User: What surface does this nanobody cover on its target, an HTH cro/C1-type domain-containing protein from Salinarimonas?

Target: MTLKELLGSNVRAARNARGWSQALLAEKAGMAVNSVGRMERGEMGLSFKRIDAVANALDVEPAALFAVEPPVTPTPEKARLLHRIQVLLHRMSEEELLRLMRVVKAVET

Starting nanobody, numbered sequentially: QVQLQESGGGLVQPGGSLRLSCAASGRISSNAAASWFRQAPGKEREFVAVAIGKDGRTFYADSVQGRFTVSRDDAKNTVYLQMNSLKPEDTAVYYCAIARRSVIGLLSSYWGQGTQVTVSS

Predicted complex (target, then binder):
Amino acid sequence: MTLKELLGSNVRAARNARGWSQALLAEKAGMAVNSVGRMERGEMGLSFKRIDAVANALDVEPAALFAVEPPVTPTPEKARLLHRIQVLLHRMSEEELLRLMRVVKAVET
Amino acid sequence: QVQLQESGGGLVQPGGSLRLSCAASGRISSNAAASWFRQAPGKEREFVAVAIGKDGRTFYADSVQGRFTVSRDDAKNTVYLQMNSLKPEDTAVYYCAIARRSVIGLLSSYWGQGTQVTVSS
Repeated sequence: MTLKELLGSNVRAARNARGWSQALLAEKAGMAVNSVGRMERGEMGLSFKRIDAVANALDVEPAALFAVEPPVTPTPEKARLLHRIQVLLHRMSEEELLRLMRVVKAVET
Repeated sequence: QVQLQESGGGLVQPGGSLRLSCAASGRISSNAAASWFRQAPGKEREFVAVAIGKDGRTFYADSVQGRFTVSRDDAKNTVYLQMNSLKPEDTAVYYCAIARRSVIGLLSSYWGQGTQVTVSS
């Protein structure tokens, strides 16, 4: 995995967390749609101007785009907790889920 | 709230070495990325290096590859940047940052205040 691929993965994850299409992120970042796609696939050079524009669009600090993906395989205990949380989430409205997202972000910071 | 403090900067001659330290006020998560950025006067901030948590992966900007080494000591909550073969172009304020991604894709980061590195004859 290259640095470009790491950054691209984080951009895609943050975009998906907002429910945005690549076109919407491109509009907000002042980039062409194909440029967002190439960035997410790790096929674009790392200009800090471009990184800063994407971070601003996603409302994160540029350093956040170099974060790491959490472990893929959870422990049995974590997997059980995630399953129970999923059951609870299925009962929630979209508005409740949006509110929950703010709480989850606060716990992680 | 985690706070970061950089140290180890200073004045060094070209070809010299410095080791920067970044002390965190709390535990650095094993799934967090520890990174270094730098900003020279009148220039944009740029990426320098990143150390990924427990799997030991590191990545470097092309301009420092082979000269700089990033490492972390999670027991001491400290991140290091070993800078060798320094050039005048490396003159900048160096910033430490810690970043994570949650399982649902939320990104977060923290920044230090910076430490000055000056490479001059």

Model: It covers the target's first helix, a largely hydrophobic stretch from E61 to P71, and part of the C-terminal region. All structures and binding changes here are computed, with no measurement to confirm them.

User: Imagine a variant differing only by F59L+L107I. How does its affinity compare?

Model: Predicted affinity is lower. In the parent sequence, CDR2's F59 lies against target M1, T2 and L3, and CDR3's L107 against N10, A14, A64 and L65. The variant cannot be placed reliably, so losing the ring or shifting the branch could be responsible.

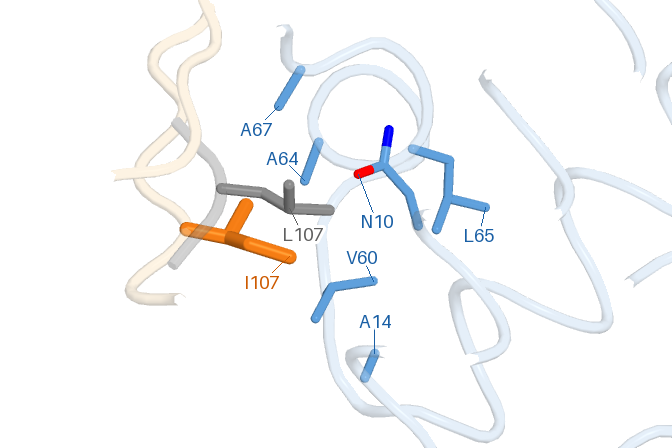
L107I near target N10, A14 and A64, with the old side chain gray, the new orange and target residues blue. Only one of the repeated predictions is pictured each time, with dashes for its possible hydrogen bonds; a bond that most other predictions lack is treated as absent in the text.

User: Does binding survive N31V+R101T intact?

Model: No, it is predicted to weaken. CDR1's N31 touches target P71, while CDR3's R101 hydrogen-bonds to target S9 and N10 and forms a salt bridge with E69. Threonine lacks that reach and charge, a plausible cause, though the new arrangement is uncertain.

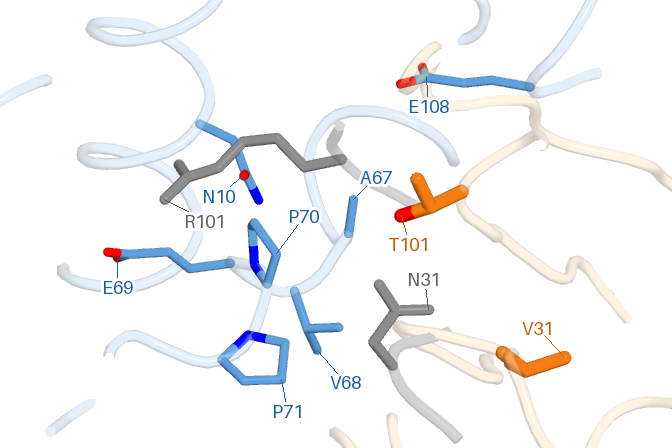
N31V+R101T, overlaid on the parent's pose, near target N10, E69 and P71.

User: Is L106R+S109F an upgrade?

Model: No, a predicted downgrade. In CDR3, L106 meets target K105, and S109 sits against target A63 and A64. Arginine may repel the lysine, or phenylalanine may crowd the alanines, but no dependable structure emerges to decide.

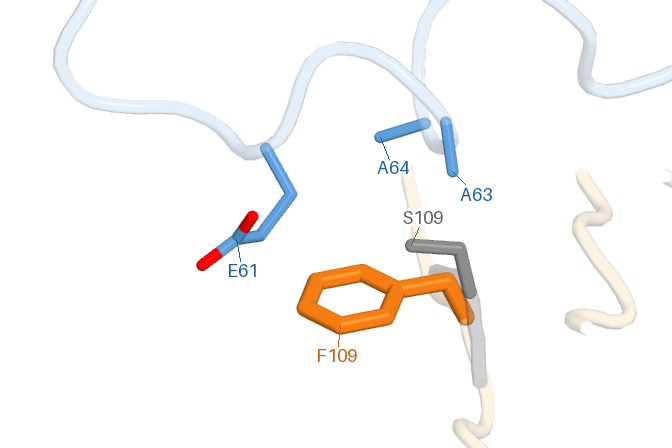
S109F beside target E61, A63 and A64.

User: Does binding get worse or better with R57W+L106K?

Model: Most likely neither, by prediction. CDR2's position 57 goes from grazing target M1 to resting against M1 and T2, while binder 106 trades target K105 for E108. Binder A33 and R101 lose some contact, perhaps cancelling any gain. The starting sequence stays the parent.

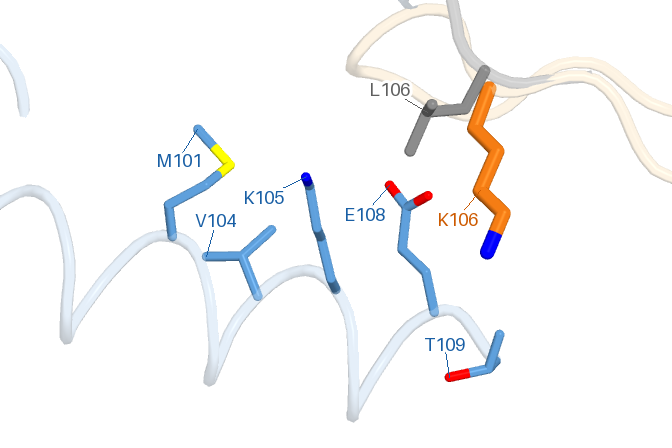
L106K near target K105 and E108.

User: Suppose the only change is A99F+L107Y. Where does affinity land?

Model: Much higher, by prediction, and this becomes the parent sequence. In CDR3, A99 touches target A67, whereas F99 spreads over E61, A63 and A64. Y107 gives up target A14 and L65, keeps A64, reaches V60 and hydrogen-bonds to N10. Binder N31 also gains a backbone hydrogen bond with target V68, although framework F37 and F47 leave target F66. Flat rings plausibly suit this alanine-rich surface, but neither replacement can take sole credit.

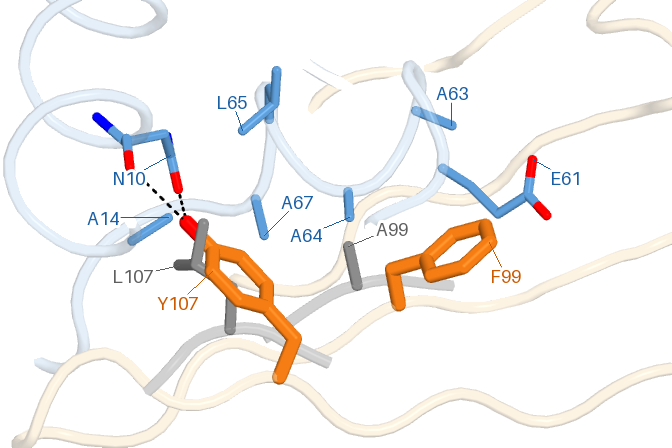
A99F+L107Y near target N10, E61, A63 and A64.

User: Does binding hold up under I104L+Y107L?

Model: No, it is predicted to weaken sharply. CDR3's position 104 loses its contact with target M101. L107 only brushes target A64, without tyrosine's V60 contact or N10 hydrogen bond. Binder R101 switches from target S9 to N10, apparently without compensating.

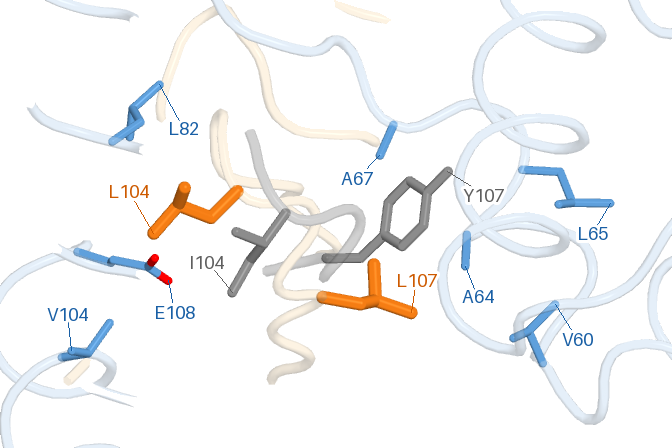
I104L+Y107L near target V60, A64 and V104.

User: Is F99H+Y107K an improvement?

Model: No, a large predicted downgrade, with no trustworthy pose. Both rings cover target A64 in the parent, and a smaller polar ring and a flexible charged chain probably suit that nonpolar spot poorly.

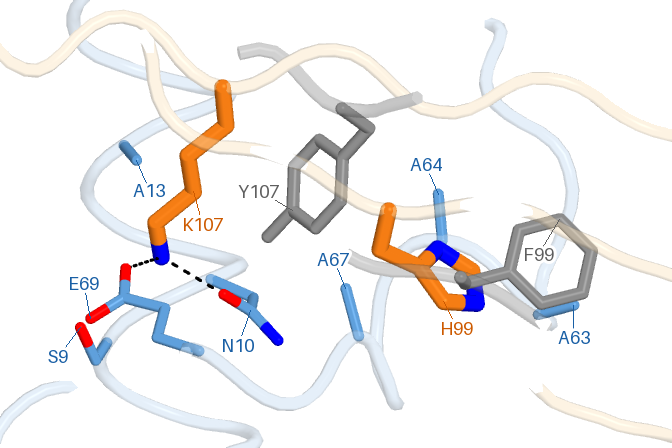
F99H+Y107K near target N10, A63 and A64.

User: Which way does binding go with N31S+R101S?

Model: Most likely far worse, as computed. The parent's N31 holds target V68, and its R101 reaches target S9 and E69. The variant's placement is unresolved, but serine seems too short to stand in for arginine.

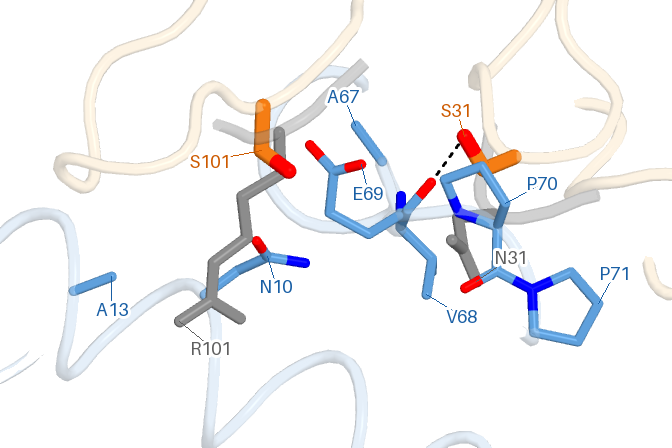
N31S+R101S near target N10, V68 and E69.

User: Picture the parent with R101Y+I104G. How does affinity compare?

Model: Predicted affinity is much lower, and the binding geometry is unclear. Tyrosine removes the positive charge beside target E69, while glycine removes the side chain touching target M101 and may loosen CDR3. Either could matter.

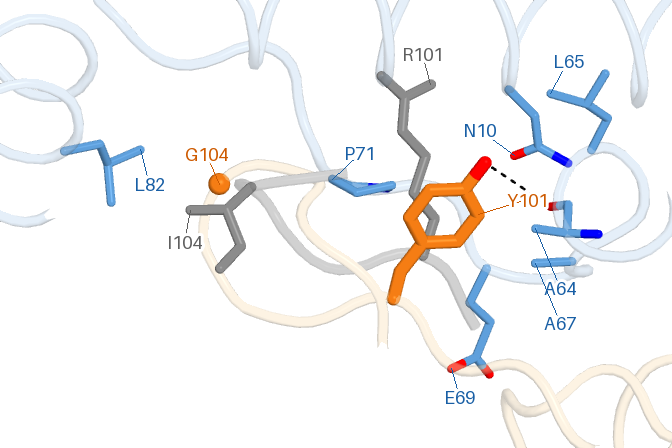
R101Y+I104G near target N10, E69 and L82.

User: Does binding come through F59I+F99W intact?

Model: No, it weakens greatly in the prediction. Binder F59 now nestles among target L46, F48, I51 and F66, a hydrophobic cluster that isoleucine may fill poorly. Tryptophan may be too bulky for F99's place over target A63 and A64. Without a credible pose, both remain guesses.

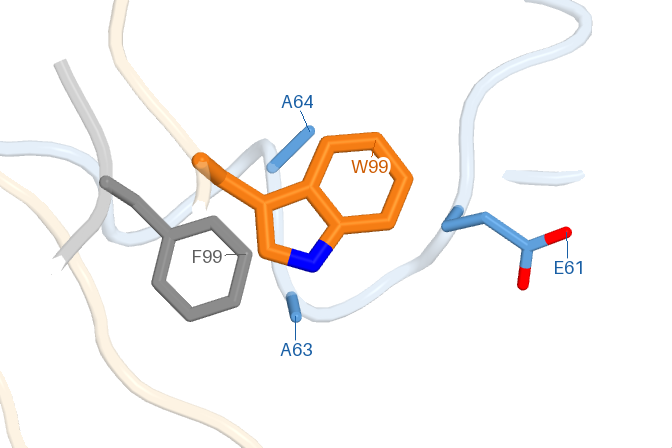
F99W beside target E61, A63 and A64.

User: Is S35T+L106I a step up?

Model: No, a steep predicted step down. CDR1's position 35 loses its faint touch on target A63. Binder L106 meets target K105 and E108, but I106 merely skims E108. Binder A33, F37 and V50 also lose contacts, so branching near the backbone may disturb the wider fit.

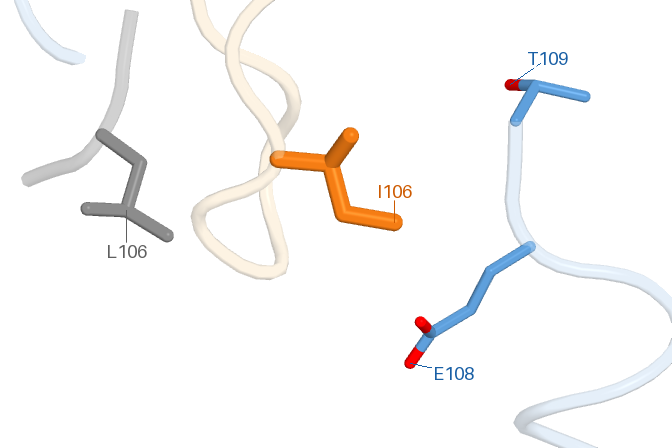
L106I near target E108 and T109, with the parent overlaid on the new pose.

User: Is binding worse or better with N31S+Y107L?

Model: Most likely much worse, by prediction. Binder S31 preserves both the backbone hydrogen bond and the packing with target V68. L107 keeps target A64 but loses V60 and the N10 hydrogen bond. Both variants carrying Y107L fall sharply, which implicates the missing tyrosine without isolating it.

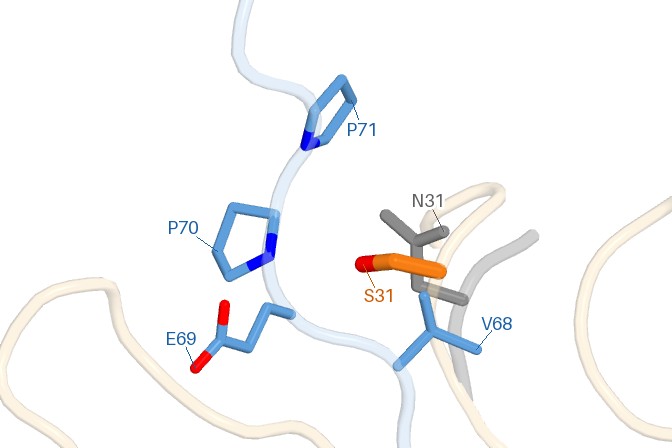
N31S beside target V68, E69 and P70.

User: Imagine I52H+S102T instead. What happens to affinity?

Model: It is predicted to fall a long way. CDR2's I52 lies against target L3, L6 and F66, and CDR3's S102 hydrogen-bonds to target E108. Polar histidine may suit that greasy patch badly, though the variant's structure is too uncertain to tell.

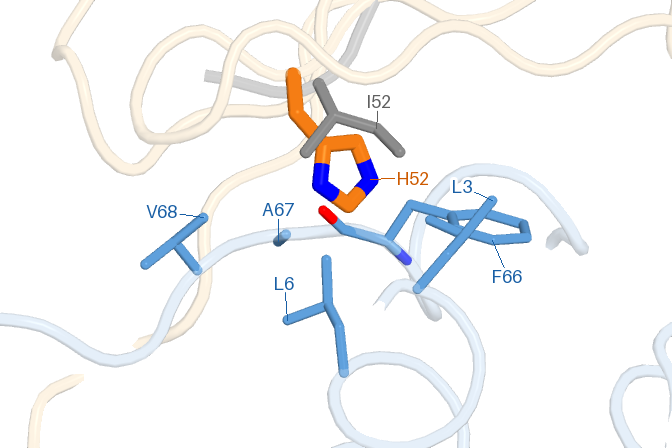
I52H, overlaid on the parent's pose, near target L3, L6 and F66.

User: Does binding survive I52P+T58K?

Model: Yes, and it is predicted to improve, making this the parent sequence. P52 retains target L6 and F66 but loses L3, which CDR2's position 58 only grazes before and after. Binder R57 loses a hydrogen bond to target M1, and L106 leaves target E108. These contacts don't explain the gain; proline may stiffen CDR2 while staying nonpolar.

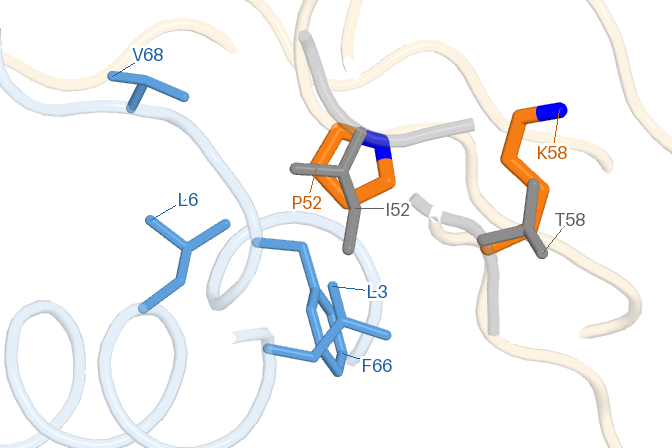
I52P+T58K near target L3, L6 and F66.

User: Is D55G+I104G an upgrade?

Model: No, a major predicted downgrade, with no settled pose. CDR2's D55 has no lasting target contact, and binder I104 now only brushes target A13 and A17. So little contact explains little, but the glycines might make the loops too flexible.

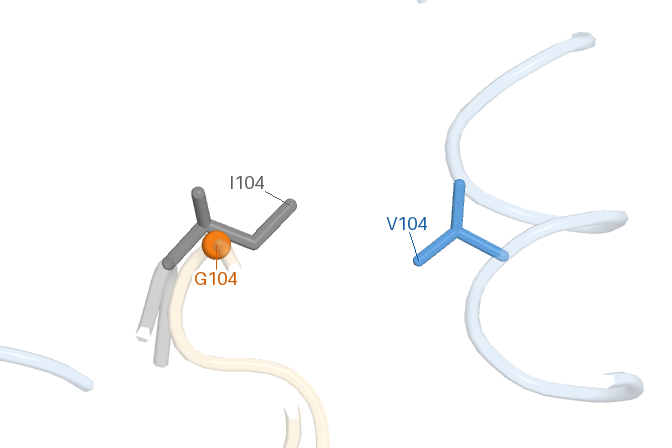
I104G, overlaid on the parent's pose, near target V104.

User: Does R57N+R100E make binding worse or better?

Model: Better, most likely, according to the prediction, and it becomes the parent sequence. Binder 57 eases away from target L3, and CDR3's position 100 loses its hydrogen bond to the backbone of target E108. Binder P52 leaves target L6, but G53 gains a backbone hydrogen bond with target F66, and K54 meets target V68. The benefit may come indirectly, from CDR2 settling against that stretch.

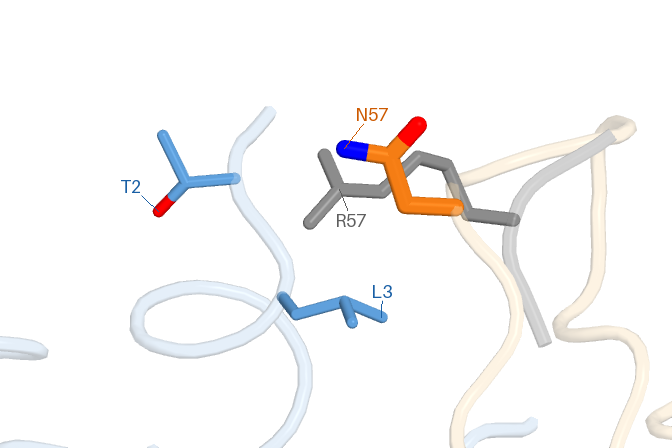
R57N beside target T2 and L3.

User: Consider a version differing only by K54R+D55G. How does affinity compare?

Model: Predicted affinity is roughly unchanged, so the parent stays. Binder R54 leans on target V68 as lysine does, and position 55 still has no stable contact. D55G looks tolerable here, which points to I104G in the earlier pairing, although the parent differs.

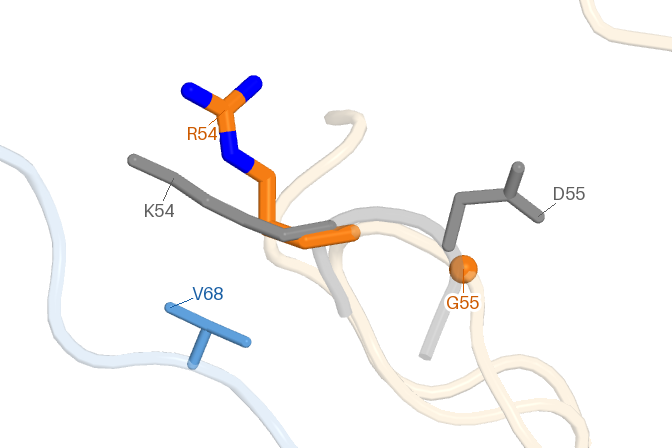
K54R+D55G near target V68.

User: Which design is best overall, and what does this target want?

Model: The best carries I52P+R57N+T58K+A99F+R100E+L107Y. It has a confidently modelled interface and is predicted to bind far better than the start.

Final nanobody: QVQLQESGGGLVQPGGSLRLSCAASGRISSNAAASWFRQAPGKEREFVAVAPGKDGNKFYADSVQGRFTVSRDDAKNTVYLQMNSLKPEDTAVYYCAIFERSVIGLYSSYWGQGTQVTVSS

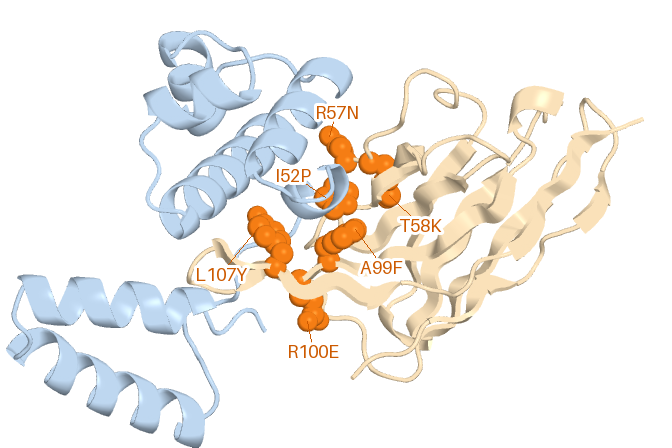
The final complex, with the target pale blue, the binder pale orange and changed side chains as orange spheres.

The predictions favor aromatic rings at three binder positions: F99 over target E61, A63 and A64; Y107 against V60 and A64, with a hydrogen bond to N10; and F59 among L3, L46, F48, I51 and F66. They also favor a long, positive R101, bonding to target S9, N10 and E69, and a compact nonpolar residue at binder 52, beside target F66.

Binder N31 and G53 hold the target's backbone at V68 and F66. Framework F37, F47 and W111 add cover around target F48, E61 and A63, and R45 forms a salt bridge with E61.

Because every replacement comes paired, individual blame is tentative. Still, the predictions favor keeping those rings and R101, and avoiding histidine at binder 52, glycine at 104 and the S35T+L106I combination.